# Designing a minibinder for a HigA2-like domain

How do you cover a greasy surface that is studded with charges? The target here, a bacterial HigA2-like helix-turn-helix domain-containing protein, sets leucines and valines among lysine, arginines and glutamates. A binder has to bury nonpolar atoms without leaving charged groups short of water or a partner.

Target sequence: MLALAHKIQEAIDRGVVQDQAEAARRLGVSRARLTQLLDLTLLAPGIQEELLFLEAVGGVEGVSERAVRPVVKHERWEEQRLEWTRIKR

Starting minibinder, 70 residues: SVIDALRKLIEFIKLIKQGNFKAARKLADEIYSELVDILFEDTDETSYKIAQPLFSILEELVDEMEELNQ

All structures and effects on binding described here are computed predictions, not laboratory measurements. Each trial makes one or more replacements in the reference, the best design so far, and is ranked against it. Target residues are always marked as such; all others belong to the binder.

## Along the binder's second and third helices

Trial 1: What does D37L/F55V do?

Result: It ranks worse. D37 loses its salt bridge to target K7, and the small V55 only grazes target L27 and V29, which phenylalanine covers. Either loss could be responsible.

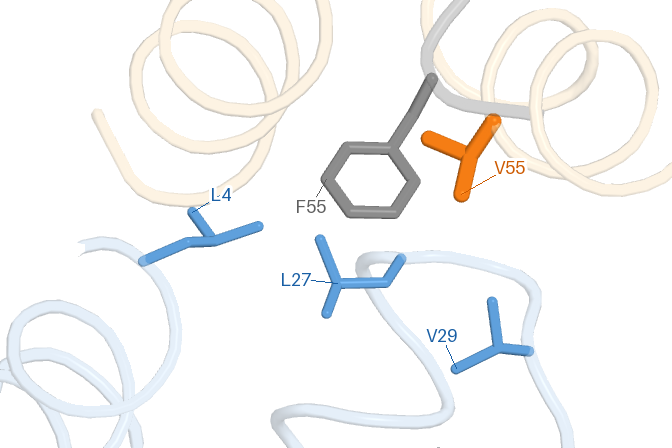
F55V near target L4, L27 and V29, with the old side chain gray, the new one orange and target residues blue. Throughout, dashed lines are the polar contacts of just the one model drawn; some don't hold up in repeat predictions, and the text doesn't count them.

Trial 2: How does D29L fare?

Result: The ranking is essentially unchanged, so the reference stays. Leucine removes a negative charge beside target E55 and rests against target M1 and E55. That looks favorable, and the contacts do not explain the lack of gain.

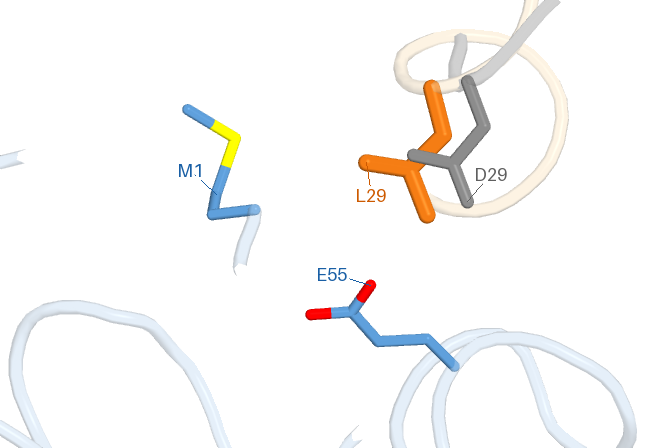
D29L beside target M1 and E55.

Trial 3: What about E41Y/E67D?

Result: The predicted effect is positive, and this becomes the reference. E41 only brushes target R26, whereas Y41 lays its ring against target V16. D67 forms a salt bridge to target R66 that the longer glutamate lacks. Either could supply the gain.

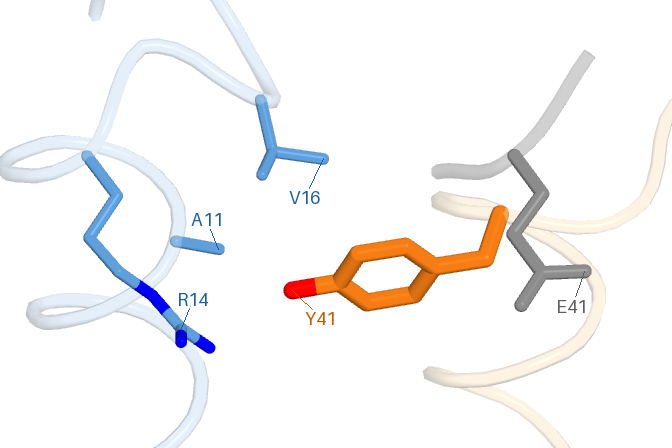
E41Y with target A11, R14 and V16.

Trial 4: Where does D29Y/Y48W/Q52F/E59Q land?

Result: It ranks worse. Y29 meets target M1, L4 and E65, but the hydrogen bonds from Y48 and Q52 to the target backbone around R25 and R26 disappear. So does E59's salt bridge to target R33. These polar losses may outweigh the added packing.

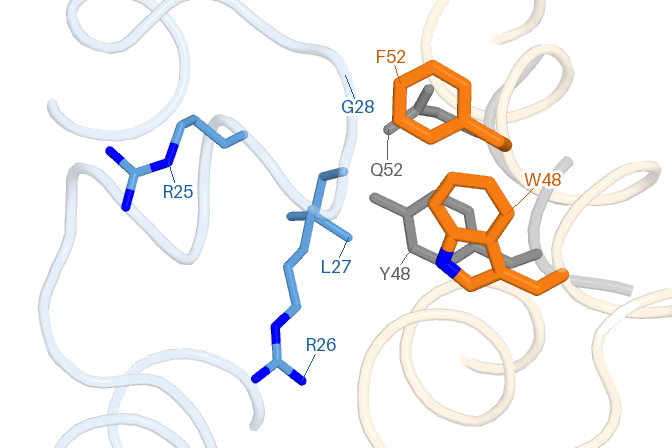
Q52F and Y48W along target R25 to G28.

Trial 5: Does S33D/E59S shift the ranking?

Result: The predicted effect is negative. D33 turns a hydrogen bond with target K7 into a salt bridge, while the short S59 gives up the bridge to target R33. One ion pair apparently cannot stand in for the other, though neither replacement is tested alone.

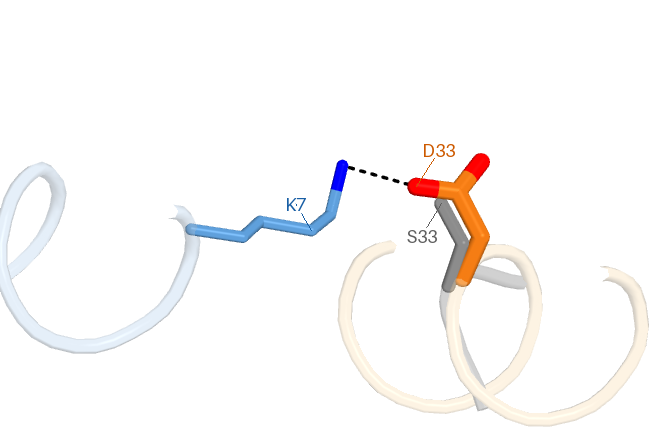
S33D next to target K7.

Trial 6: What does D29L do on this reference?

Result: The effect is again neutral, and D29 stays. Leucine touches target M1 and removes the like charge near target E55, but forfeits a hydrogen bond to the target M1 backbone. These changes may cancel.

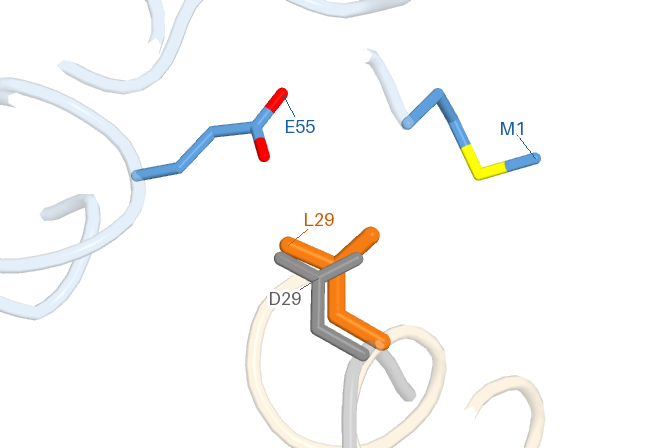
D29L with target M1 and E55.

## The hydrophobic pocket and the target's glycine-rich loop

Trial 7: What happens with V36W/F40L?

Result: It ranks far worse. F40 sits in a pocket formed by target I8, A11, V17, A23, R26 and L27. Leucine keeps the backbone hydrogen bond to target R26 but nestles only against target A11 and V16. W36 reaches further than valine, to target I8 and L27, seemingly without compensating.

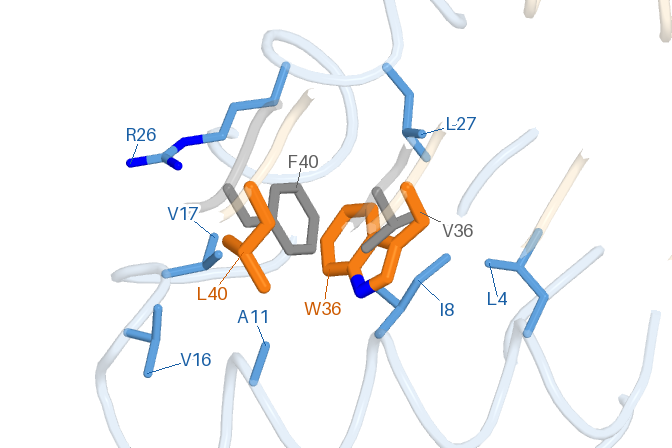
F40L and V36W among target L4, I8, A11, V16, V17, R26 and L27.

Trial 8: How does R25Y compare?

Result: It ranks better and is carried forward. The arginine scarcely reaches target G62, while tyrosine lies against target V60, E61 and S64. Its broad ring probably gives this loop a firmer surface to settle on, and E66 and N69 also gain hydrogen bonds there.

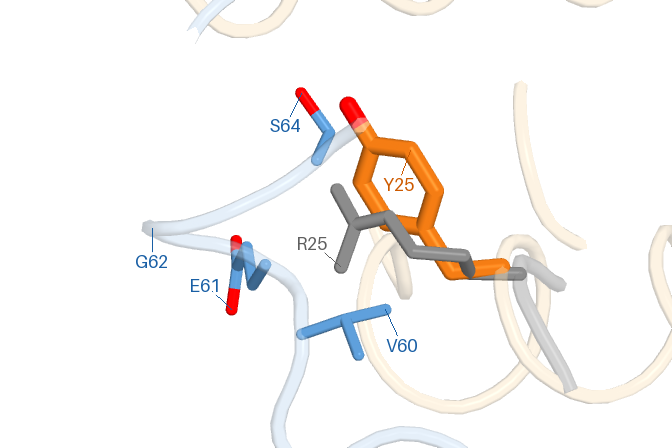
R25Y beside target V60, E61, G62 and S64.

Trial 9: What comes of K22R?

Result: It ranks about level and is not kept. Arginine preserves the charge and the contact with target G58, adding a hydrogen bond to that residue's backbone. Competition from water may leave such a bond worth little.

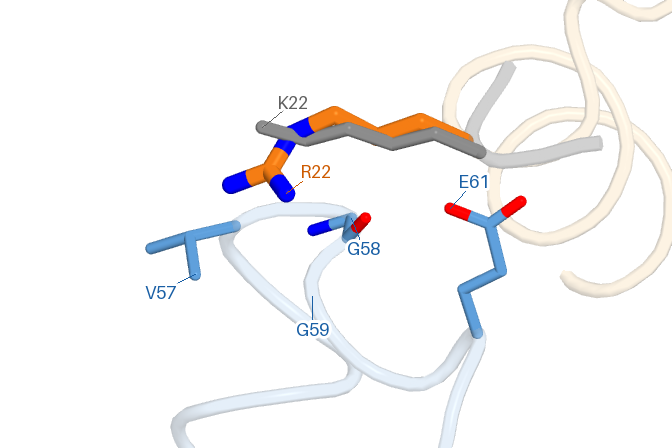
K22R near target V57, G58, G59 and E61.

Trial 10: And K22L/D37M/L39Y/E66W?

Result: The predicted effect is strongly negative. M37 drops the salt bridge to target K7, W66 loses the hydrogen bond to target S64, and Y25 slips off target V60 and S64. L22 and Y39 retain their predecessors' contacts, so the losses are the likelier cause.

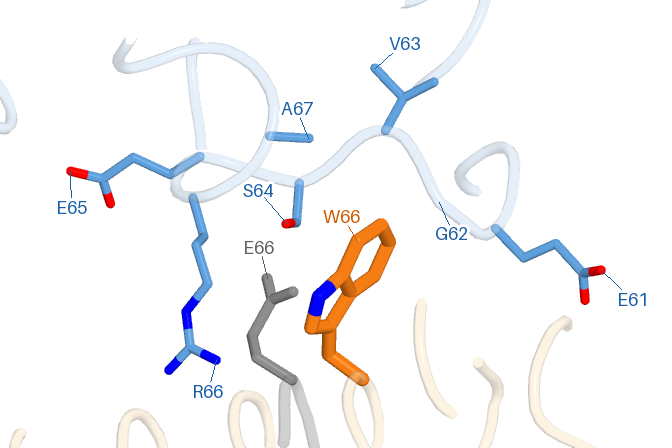
E66W along target E61 to A67.

Trial 11: How does K22R/F55R do?

Result: It ranks far worse. Although R22 now only skims the loop, K22R alone is neutral, which points to F55R. Arginine hydrogen bonds to the target L27 backbone but loses target V29, and its charge probably suits this nonpolar patch poorly.

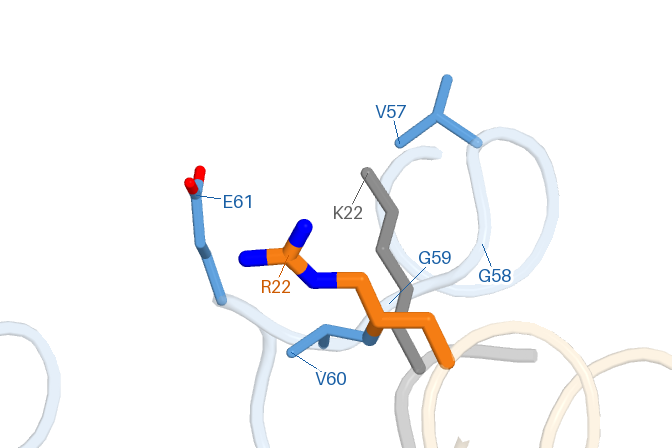
K22R beside target V57 to E61.

Trial 12: What does F40R do alone?

Result: The design ranks far worse. The prediction cannot place the binder reliably, so its new contacts are unknown. Swapping the ring that fills the pocket around target I8, V17 and L27 for a charged group plausibly removes a central anchor.

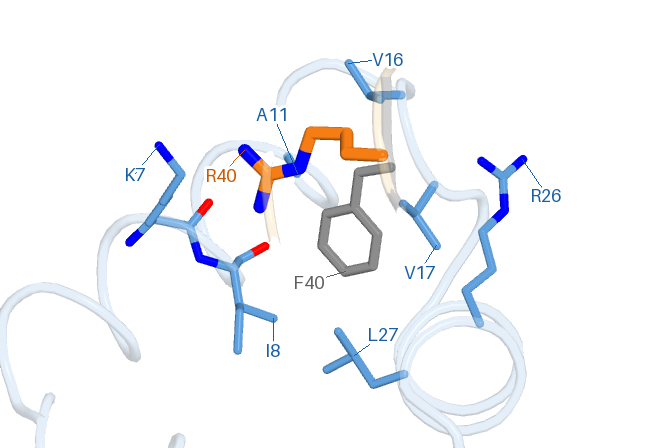
F40R laid onto the reference's pose, near target K7, I8, A11, V16, V17, R26 and L27.

## The target's N-terminus and the pocket rim

Trial 13: What follows from D29Y/S33F/D63Q/N69K?

Result: The predicted effect is large and negative. Y29 and F33 add contacts along the target's N-terminus, while Q63 and K69 still reach target R66 and E61, respectively. However, S33's hydrogen bond to target K7 goes, and Y25 and K26 lose loop contacts. The contacts do not fully explain so large a drop.

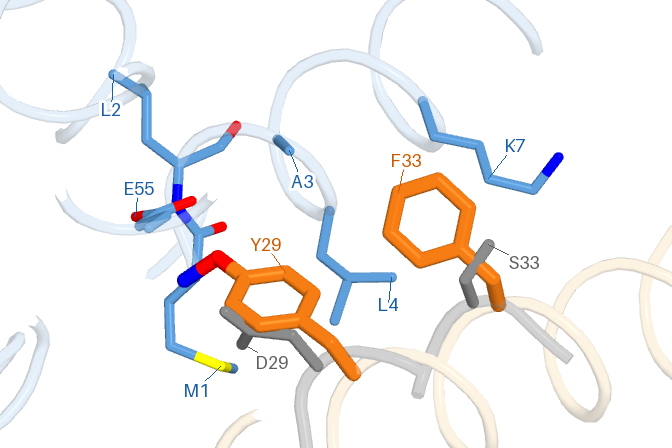
D29Y and S33F with target M1 to L4, K7 and E55.

Trial 14: Where does G19R/K26L/D29L/Y48F land?

Result: It ranks far better and becomes the reference. L26 trades a hydrogen bond to the target A56 backbone for contact with target V60, keeping target G58. L29 lies against target M1 and E55, F48 stays on target R26 without tyrosine's hydrogen bond, and position 19 remains off the interface. Greater nonpolar burial is a plausible reason, but no single replacement can take the credit.

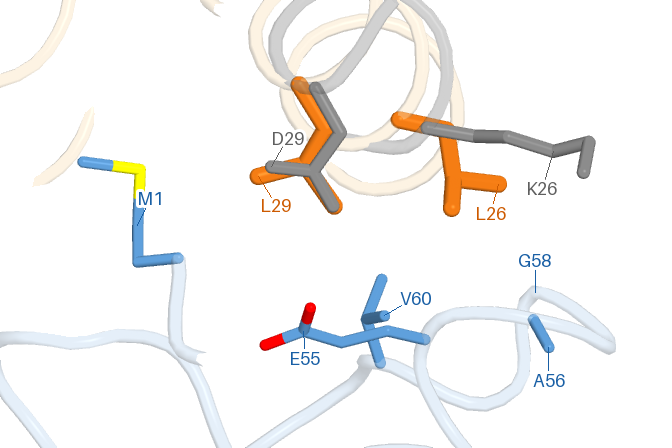
K26L and D29L near target M1, E55, A56, G58 and V60.

Trial 15: What about L26K/L39A/Q52E/D67E?

Result: This combination ranks far worse. K26 lets go of target G58 and V60, E52 cannot donate glutamine's hydrogen bonds to the target R25 and R26 backbone, and E67 loses the bridge to target R66. A39 still touches target L27. The damage may well be shared.

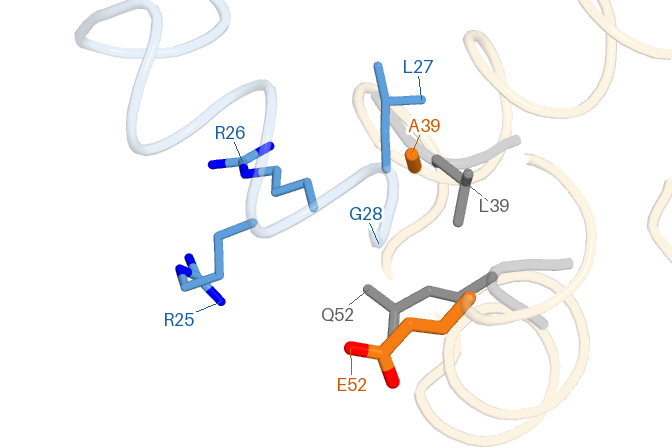
Q52E and L39A along target R25 to G28.

## The binder's third helix and its neighbors

Trial 16: Does F55L make a difference?

Result: The ranking holds about steady, and F55 stays. Leucine loses target V29 but keeps target L27. Taken with the valine and arginine variants, this suggests that a sufficiently large nonpolar side chain serves here, with or without a ring.

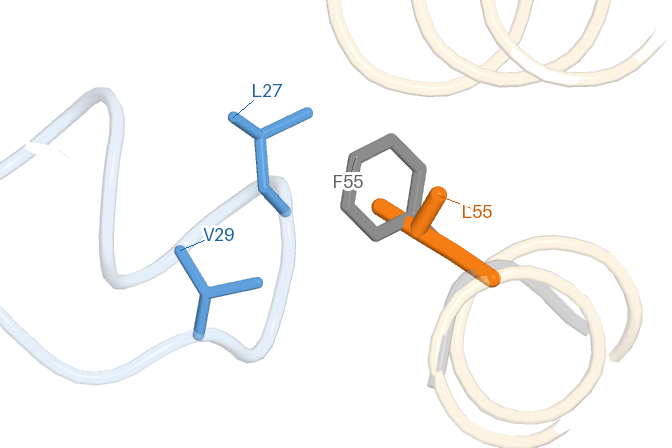
F55L against target L27 and V29.

Trial 17: How does E66H/D67K fare?

Result: The predicted effect is sharply negative. H66 loses the hydrogen bond to target S64, K67 loses the salt bridge to target R66, and Y25 and L26 shed loop contacts. The target's positive arginine probably favors acidic neighbors.

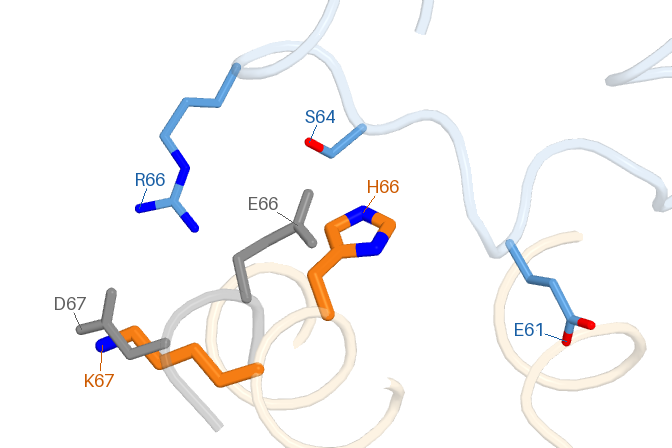
E66H and D67K near target E61, S64 and R66.

Trial 18: What does Y25S/F48W/E59W/E66Q do?

Result: It ranks far worse. S25 and Q66 find other loop contacts but leave target S64, and W48 parts from target R26. W59 spreads over target M1, V29, R33 and L37 at the price of a salt bridge. The new contacts seem a poor exchange for the old.

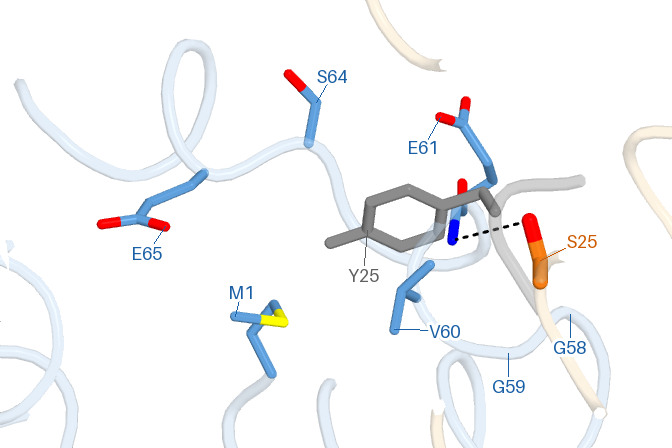
Y25S with target M1, G58 to E61, S64 and E65.

## The whole interface

The best design comes from trial 14. It carries G19R/R25Y/K26L/D29L/E41Y/Y48F/E67D, ranks far better than the start and has a confidently predicted interface.

Final sequence: SVIDALRKLIEFIKLIKQRNFKAAYLLALEIYSELVDILFYDTDETSFKIAQPLFSILEELVDEMEDLNQ

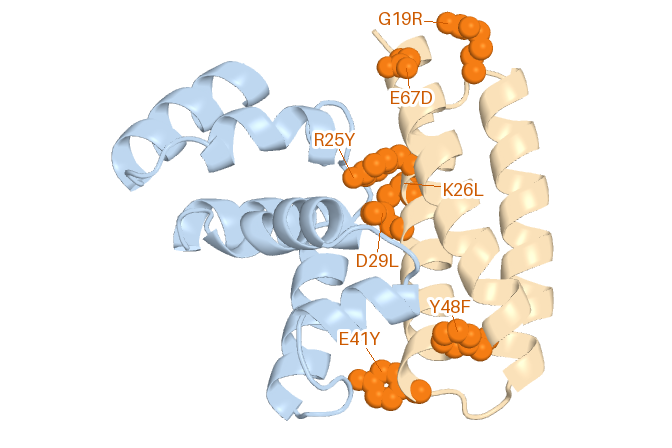
The final complex, with the target pale blue, the binder pale orange and side chains that differ from the start as orange spheres.

The predictions favor a nonpolar center built on F40 in the target's pocket, flanked by Y32, V36, L39, Y41 and F48, with phenylalanine or leucine at 55. They also favor tyrosine at 25 against the target's loop, the only gain traced to a single replacement. Leucines at 26 and 29 extend that surface, although L29 alone is neutral.

Around this center, the favored designs match the target's polar groups: S33 and D37 with target K7, Q52 with the target R25 and R26 backbone, E59 with target R33, and D63, E66 and D67 around target S64 and R66. The evidence for these pairings comes from combined replacements, so their individual weights are uncertain.

The predictions disfavor arginine at 40 or 55 and, less conclusively, tryptophan at 48 or tyrosine at 29. They also argue against trading a matched salt bridge for bulk, since a side chain can touch more of this target while the design ranks worse.